Our target is a porin family protein from Cytophagales, possibly just one domain of it, and our binder is a nanobody. Every structure and binding change here is a computational prediction, not an observation. Residues are numbered sequentially along each chain, without an antibody scheme.

The target: MKKVVLTMFVACCAVASFAQGRFSVGPEVALPMGDFADAVGLGIGGTVRYEAPISGNLNWTATAGFLSFMKETAETPFGDVETSATAIPIQGGIKYYFTESFNGFYAAGELGVHLYKVKAELAGESDDASETEFSFAPGVGYHLGSIDIAARYQIAGDGDYLGFRIAYVFGGK

The starting nanobody: QVQLVESGGGLVQAGGSLRLSCAASGFLYLLSPRAWYRQAPGKEREWVAAILSVGTGAKYADSVKGRFTISRDNAKNTVYLQMNSLKPEDTAVYYCYVPLKSEYWGQGTQVTVSA

Structure prediction before any mutation:
Amino acid sequence: MKKVVLTMFVACCAVASFAQGRFSVGPEVALPMGDFADAVGLGIGGTVRYEAPISGNLNWTATAGFLSFMKETAETPFGDVETSATAIPIQGGIKYYFTESFNGFYAAGELGVHLYKVKAELAGESDDASETEFSFAPGVGYHLGSIDIAARYQIAGDGDYLGFRIAYVFGGK
Amino acid sequence: QVQLVESGGGLVQAGGSLRLSCAASGFLYLLSPRAWYRQAPGKEREWVAAILSVGTGAKYADSVKGRFTISRDNAKNTVYLQMNSLKPEDTAVYYCYVPLKSEYWGQGTQVTVSA
């Protein structure tokens, strides 16, 4: 009896939290870092996010996106090597707002996976490879009205990048 | 970080064989061509062989054609250089090379061919 009541209470609270959430969507620009910057150029794409309260100024997030990294060319003794990539981040996270939920400055952290597909071309031959990387992304941002502006550093194996997101938040008060 | 580790060098008599290995870390190497260079004492590094990122393209310097074979094992992220019919002039430090925007070199492995 007590376990069933507790389970139903936890499930009910979880459903209520989803009902209080907001969707957002926006473009993202990604600056590849470290070794990734040697292989690809600037990334452009977008992300969708669901964000809902946990408690007080703390919210949780679920984010998915798509980024396309521009082709880079390296001159080599064997000819020009051209490399490009795409990434699909799928991450969960938290945001802590310093003033109040859904308003002002916040700190954030995300965990999840990045699905990378990398393509290379040399001398008329090309190929691609896919890798799934665990990812972690500390970040900061500012929520103003229906706009959420953020920067976050995505750590994902060899595919690290600094991401800048501007998003429209639906369902705001 | 991108890292390349060569192994398999050593001392061998002329006419013998050695197999060099170059293991790489990270997924960026899966797509990059890999090459072997060598440097004899007092000389500049020279290209030996290259293999394209996937499957099919192997190229060789004229001095090693027919004697050396480059191959790759993508599951181990490793490129091999099979060196047959070795000659004293093949004596050098052999380096693994990955041509990205920043060039990546291994530490080198010594190959010595005695007459």

Let's see how it sits. In CDR1, Phe27 lies against the target's Tyr116, Val118 and nearby acidic residues, and the backbones of Phe27 and Leu28 hydrogen-bond to the target's Asp158. CDR2 reaches the target's Leu122, Glu125 and Asp127. The binder's Ala35, Tyr37, Trp47, Ala50, Tyr97 and Pro99 gather around Phe78, on a target loop. In CDR3, Lys101, Ser102 and Tyr104 meet the target's helical Asp38. Each round mutates the best design so far, which we call the baseline.

## Round 1: CDR2

p.Leu52Asn/p.Val54Ile/p.Ala58Thr is predicted to weaken binding. Leu52 rested on the target's Leu122 and Glu125, Val54 on Asp127, and Ala58 had no stable partner. The variant cannot be placed reliably, so its contacts offer no explanation.

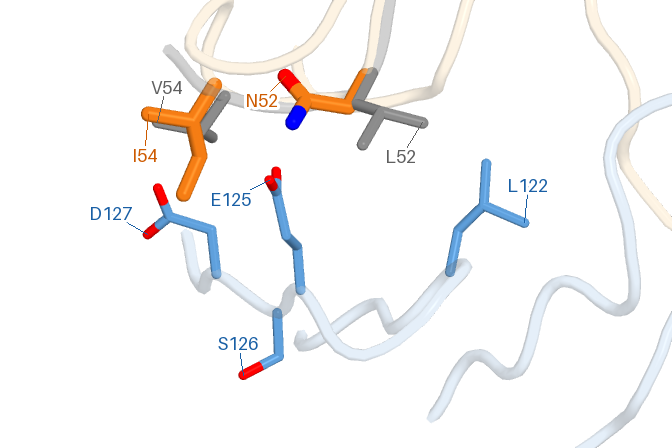
p.Val54Ile/p.Leu52Asn laid onto the earlier pose near target Leu122, Glu125 and Asp127, with old side chains gray, new ones orange and target residues blue. The close-ups each come from a single predicted structure, whose polar contacts are dashed; some don't hold up in repeat predictions, and the text doesn't count them.

## Round 2: All three loops

p.Pro33Leu/p.Val54Tyr/p.Tyr104Met scores about level with the baseline, which stays. Residue 33 trades the target's Val81 and Leu122 for Phe78, while the binder's Ala35 and Pro99 lose that ring. Tyr54 still meets the target's Asp127, but Met104, lacking a hydroxyl, drops the hydrogen bonds to Asp35 and Asp38. New packing elsewhere may compensate.

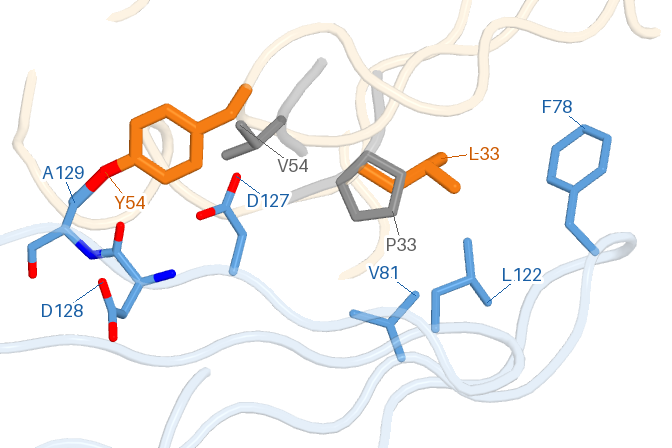
p.Val54Tyr/p.Pro33Leu with target Phe78, Val81, Leu122 and Asp127.

## Round 3: Positions 52 and 99

With p.Leu52Asn/p.Pro99Lys, predicted affinity is essentially unchanged, and we keep the baseline. Asn52 shifts from the target's Leu122 and Glu125 to Phe78. Lys99 gives up proline's contacts with Thr76 and Phe78 and only grazes Glu75. So asparagine at 52 can be accommodated, at least in this company.

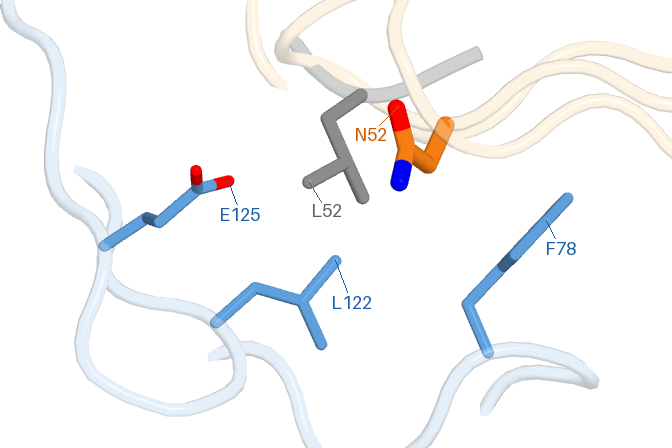
p.Leu52Asn with target Phe78, Leu122 and Glu125.

## Round 4: CDR1 and CDR3

p.Leu31Lys/p.Tyr97Trp/p.Pro99Tyr scores below the baseline. Leu31 lay along the target's Val118 to Ala120, and Tyr97 and Pro99 both touched Phe78. Two enlarged side chains might crowd that loop, but with no dependable pose we cannot yet assign blame.

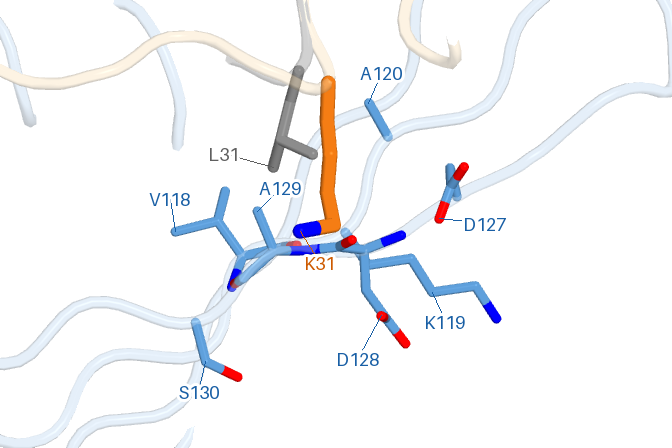
p.Leu31Lys laid onto the earlier pose, near target Val118, Ala120 and Asp127.

## Round 5: CDR3

The calculation disfavors p.Leu100Pro/p.Tyr104Trp. Leu100 only brushed the target, while Tyr104 hydrogen-bonded to its Asp35 and Asp38. Proline restricts the backbone and tryptophan lacks the hydroxyl, but the model finds no convincing pose in which to check either idea.

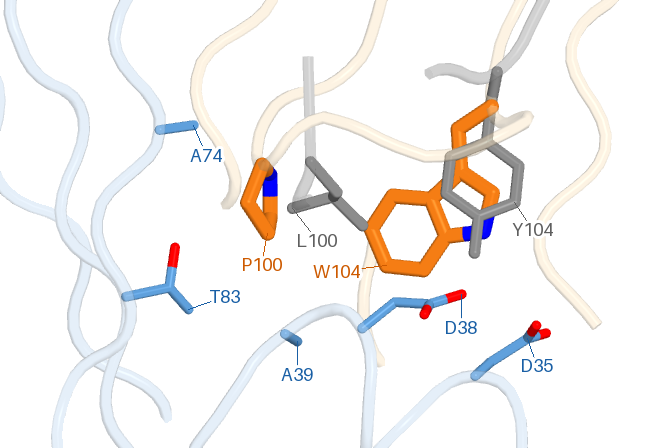
p.Tyr104Trp/p.Leu100Pro with target Asp35, Asp38 and Ala74.

## Round 6: Positions 31, 52 and 104

p.Leu31Tyr/p.Leu52Val/p.Tyr104Lys is predicted to strengthen binding and becomes the baseline. Lys104 replaces tyrosine's hydrogen bonds with salt bridges to the target's Asp35 and Asp38, a natural match of charges. Residue 31 moves from the target's Val118 stretch to Asp128 and Ala129, and Val52 keeps leucine's partners. The salt bridges plausibly help, though nothing isolates them.

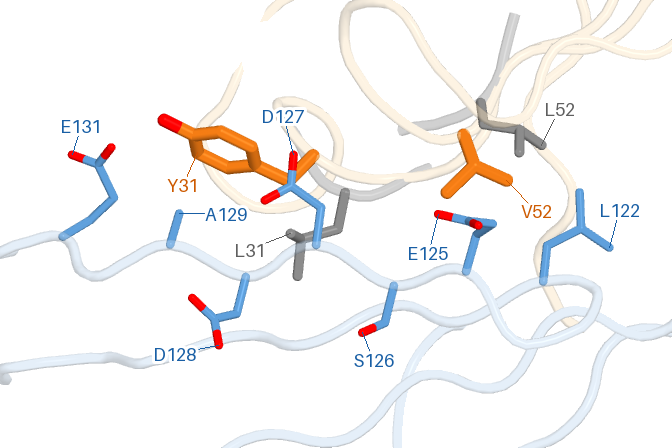
p.Leu31Tyr/p.Leu52Val with target Leu122, Glu125, Asp128 and Ala129.

## Round 7: CDR1 and CDR2

p.Phe27Met/p.Tyr31Ala/p.Thr56Asp is computed to be about neutral, so it is not carried forward. Met27 keeps the backbone bond to the target's Asp158 and most of the ring's packing, suggesting that a flexible hydrophobe can stand in. Ala31 still touches the target's Asp128 and swaps Ala129 for Val118 and Lys119. Residue 56 hardly reaches the target either way.

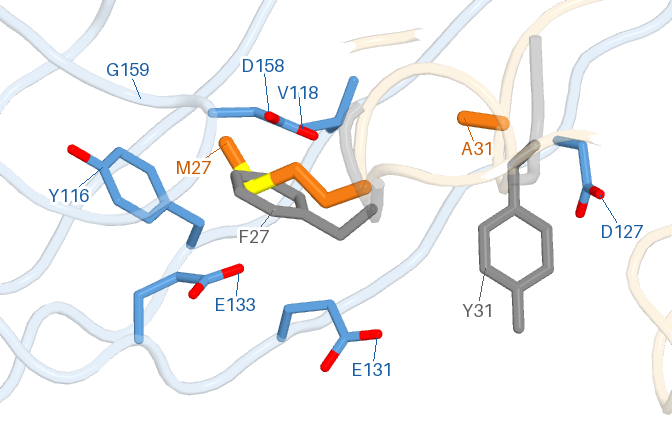
p.Phe27Met/p.Tyr31Ala with target Tyr116, Val118, Glu131 and Asp158.

## Round 8: Positions 31 and 52

Predicted affinity is higher with p.Tyr31Lys/p.Val52Leu, and both mutations enter the baseline. Where tyrosine simply packed, Lys31 adds a salt bridge to the target's Asp127 and a hydrogen bond to the backbone of Asp128. The restored Leu52 touches only Leu122. A long, positive side chain on this acidic strand is the likelier explanation.

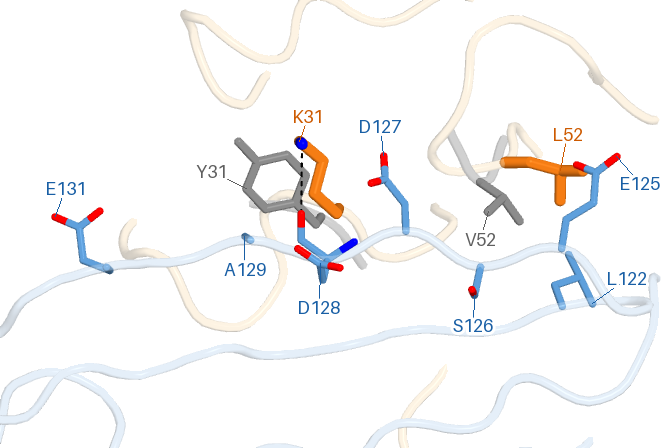
p.Tyr31Lys/p.Val52Leu with target Leu122, Asp127, Asp128 and Ala129.

## Round 9: Positions 27 and 97

p.Phe27Ile/p.Tyr97Phe is computed to be unfavorable. Ile27 picks up the target's Ser130 but no longer packs against Tyr116, Glu133 or Asp158, and neighboring Leu28 loses its backbone bond to Asp158. Residue 97 is marginal before and after, so the shorter, branched side chain at 27 is the main suspect.

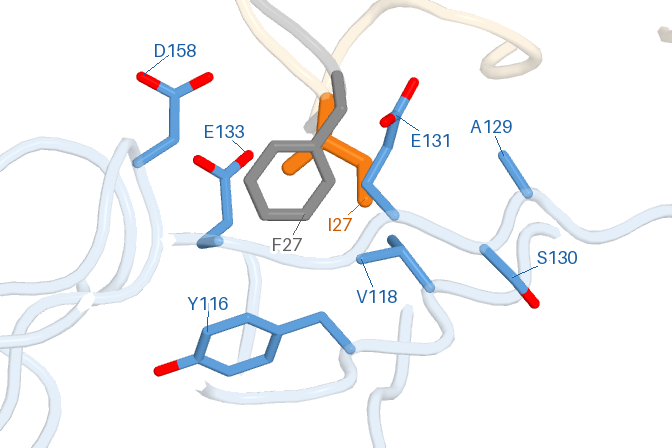
p.Phe27Ile with target Tyr116, Val118, Glu131 and Asp158.

## Round 10: Positions 97 and 104

p.Tyr97Trp/p.Lys104Tyr scores above the baseline and replaces it. Tyr97 only skimmed the target, whereas the broader tryptophan ring lies against its Ala74, Thr76 and Phe78. Tyr104 forfeits lysine's salt bridges and finds no lasting contact. We can infer that the new packing outweighs that loss.

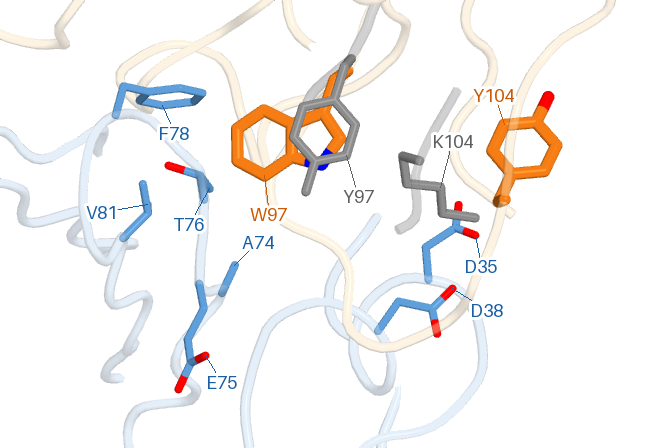
p.Tyr97Trp/p.Lys104Tyr with target Asp35, Asp38, Ala74, Thr76 and Phe78.

## Round 11: Positions 27 and 54

p.Phe27Tyr/p.Val54Glu is predicted to weaken binding sharply. Tyr27 holds the backbone bond to the target's Asp158 but lets go of Val118 and Glu131. Glu54 barely reaches the target's Asp127, where valine packed, and like charges may be repelling. The baseline stands.

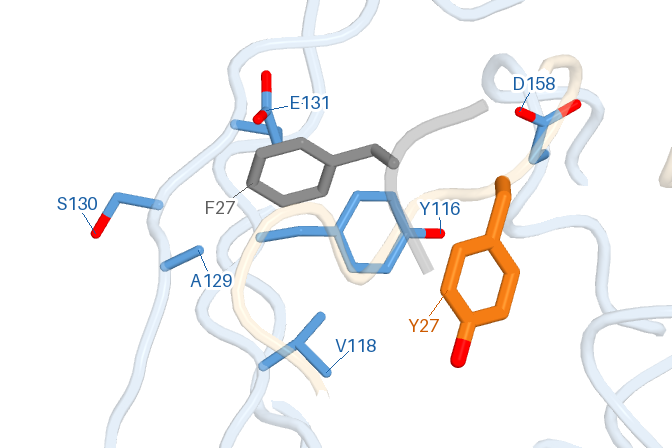
p.Phe27Tyr with target Val118, Glu131 and Asp158.

## Round 12: Positions 28 and 102

p.Leu28Phe/p.Ser102Pro is strongly disfavored by the calculation. Leu28 nestled against the target's Asp35, Phe36 and Asp158, while the bulkier phenylalanine merely brushes Asp158. Pro102 cannot donate serine's hydrogen bond to the target's Asp38. The pose shifts, perhaps because both supports go together.

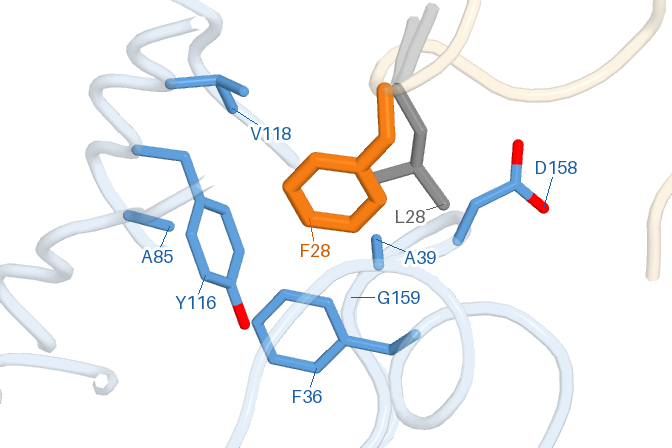
p.Leu28Phe with target Phe36, Ala39 and Asp158.

## Round 13: Positions 27, 54 and 100

Predicted affinity is much lower for p.Phe27Pro/p.Val54Ala/p.Leu100Glu. Pro27, with no amide hydrogen, loses the backbone bond to the target's Asp158 along with the ring's packing. Glu100 brings negative charge beside the target's Asp38, where leucine packed. Ala54 gains a backbone bond to Asp127, but the nanobody moves and its Lys31 leaves that residue.

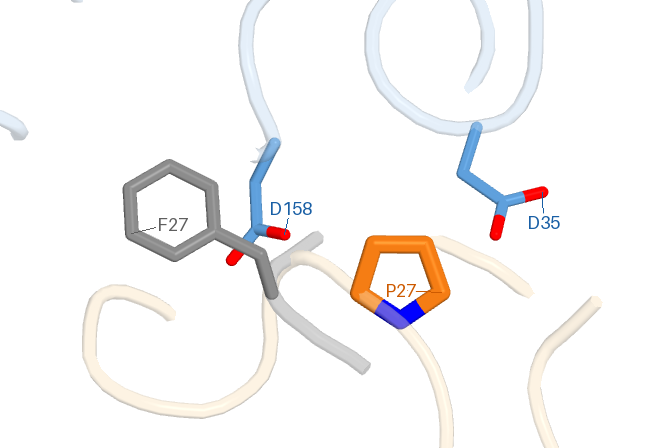
p.Phe27Pro near target Asp35 and Asp158, with the old binder laid onto the new pose.

## Round 14: Positions 59 and 99

p.Lys59Arg/p.Pro99Phe scores far below the baseline. Lys59 hydrogen-bonded to the backbone of the target's Phe78, and Pro99 sat against Val81. No trustworthy pose emerges, as in round 4, which also put an aromatic ring at 99. Space there may be tight.

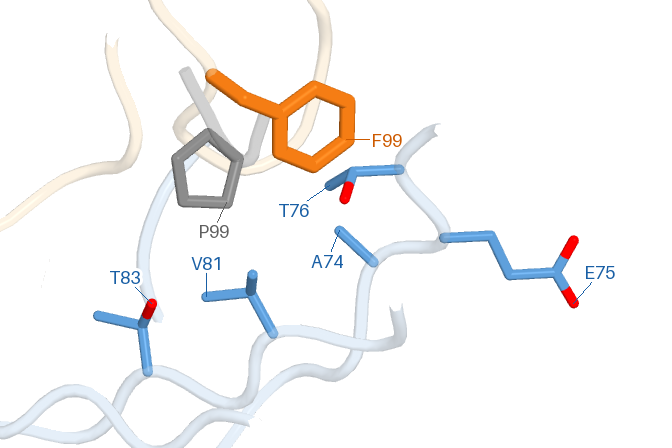
p.Pro99Phe with target Ala74, Thr76 and Val81.

## Round 15: Within CDR1

p.Phe27Tyr/p.Ala35Leu is computed to be highly unfavorable. This time Tyr27 packs broadly, including on the target's Tyr116 and Val118, so tyrosine can fit. Leu35, however, loses alanine's close contact with the target's Phe78, and the binder's Lys59 and Trp97 lose that residue too. Added bulk may be pushing the loop away.

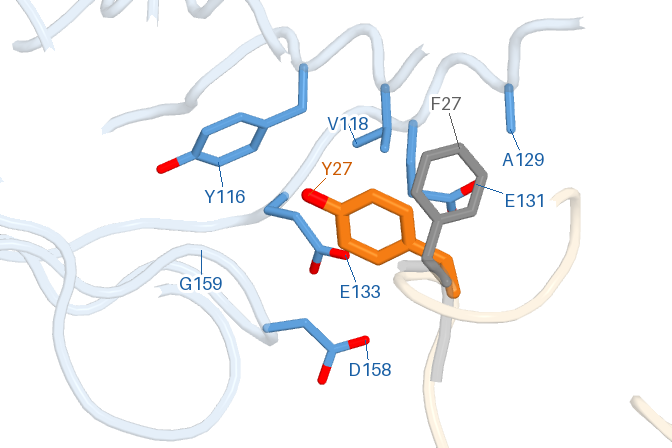
p.Phe27Tyr with target Tyr116, Val118, Glu133 and Asp158.

## Round 16: Positions 31, 53 and 102

The model predicts much weaker binding for p.Lys31Pro/p.Ser53Phe/p.Ser102Ile. Phe53 packs widely from the target's Ala120 to Asp127, where serine hardly touched. But Pro31, though still against Asp127 and Asp128, carries no charge, and Ile102 meets Asp38 without serine's hydrogen bond. Extra packing apparently does not repay these losses.

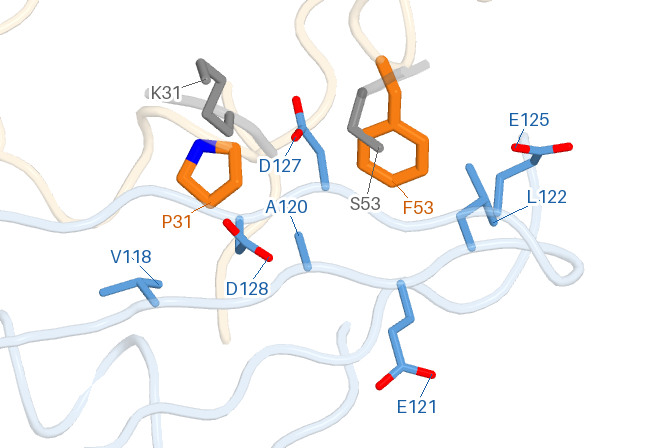
p.Lys31Pro/p.Ser53Phe with target Ala120, Leu122, Asp127 and Asp128.

## Round 17: Positions 31 and 53

p.Lys31Pro/p.Ser53Gly lands well below the baseline in predicted affinity. Pro31 again trades the target's Ala129 for Val118 and Ala120, and Gly53 gives up only a glancing contact. Large losses with such different residues at 53 point toward proline, through lost charge or a constrained CDR1 backbone.

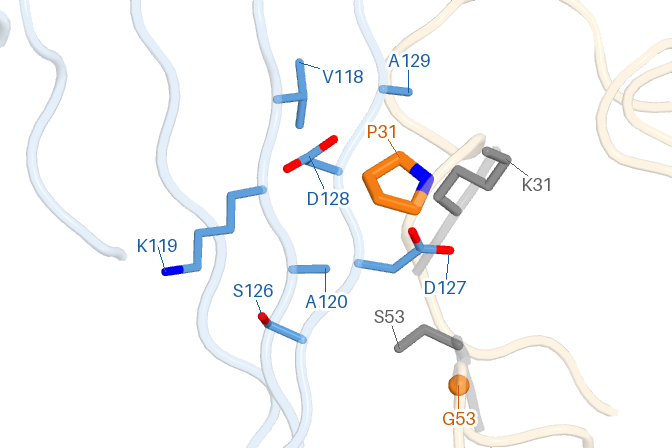
p.Lys31Pro/p.Ser53Gly with target Val118, Ala120, Asp127 and Asp128.

## Round 18: Positions 28 and 29

p.Leu28Lys/p.Tyr29Val is heavily disfavored in the calculation. Lys28 abandons the target's Asp35 and Phe36, Val29 loses tyrosine's contact with Ala39, and both just graze Asp158. The pose slips and the binder's Phe27 loses its packing. Even among acidic residues, lysine seems a poor substitute where a hydrophobe rests on Phe36.

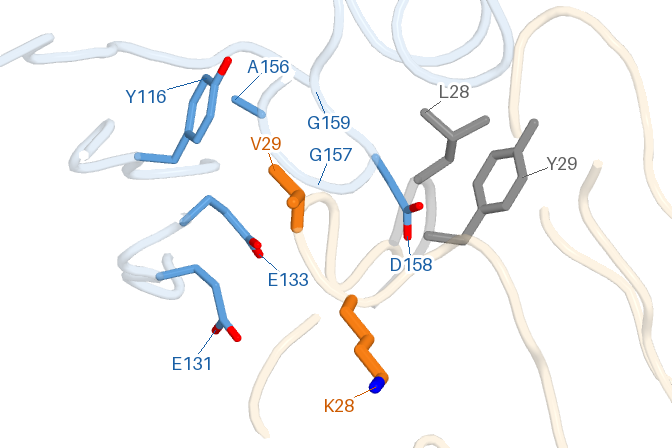
p.Leu28Lys/p.Tyr29Val near target Tyr116, Glu131 and Asp158, with the old binder laid onto the new pose.

## What this target wants

The best design overall comes from round 10: QVQLVESGGGLVQAGGSLRLSCAASGFLYLKSPRAWYRQAPGKEREWVAAILSVGTGAKYADSVKGRFTISRDNAKNTVYLQMNSLKPEDTAVYYCWVPLKSEYWGQGTQVTVSA

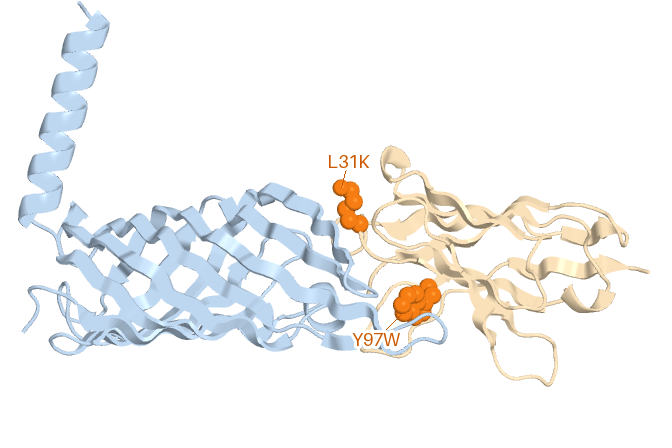
The whole final complex, target pale blue and binder pale orange, with side chains that differ from the start as orange spheres.

Its modelled interface is confident, and it scores far above the start with just p.Leu31Lys/p.Tyr97Trp, since positions 52 and 104 have reverted. Notice that round 4 is this very design plus p.Pro99Tyr, which singles out Tyr99 as the cause of that predicted loss.

Around the target's Phe78, the predictions favor a broad aromatic at binder position 97, with compact Ala35 and Pro99, and Trp47, Ala50 and Lys59 completing the site. In CDR1 they favor a sizeable hydrophobe at 27, whose backbone bonds to the target's Asp158, leucine at 28 against Phe36, and tyrosine at 29 against Ala39. Binder position 31 does best with lysine along the target's acidic Asp127 and Asp128, although the salt bridge is not seen in the final model. In CDR3, Lys101 pairs with the target's Glu72 and Ser102 hydrogen-bonds to Asp38, while a contact from 104 appears dispensable.

The predictions argue most clearly against an aromatic at binder position 99. More tentatively, because those mutations came in groups, they disfavor bulk at 35, replacing Leu28, proline at 27, 31 or 102, and glutamate at 54 or 100, facing the target's aspartates.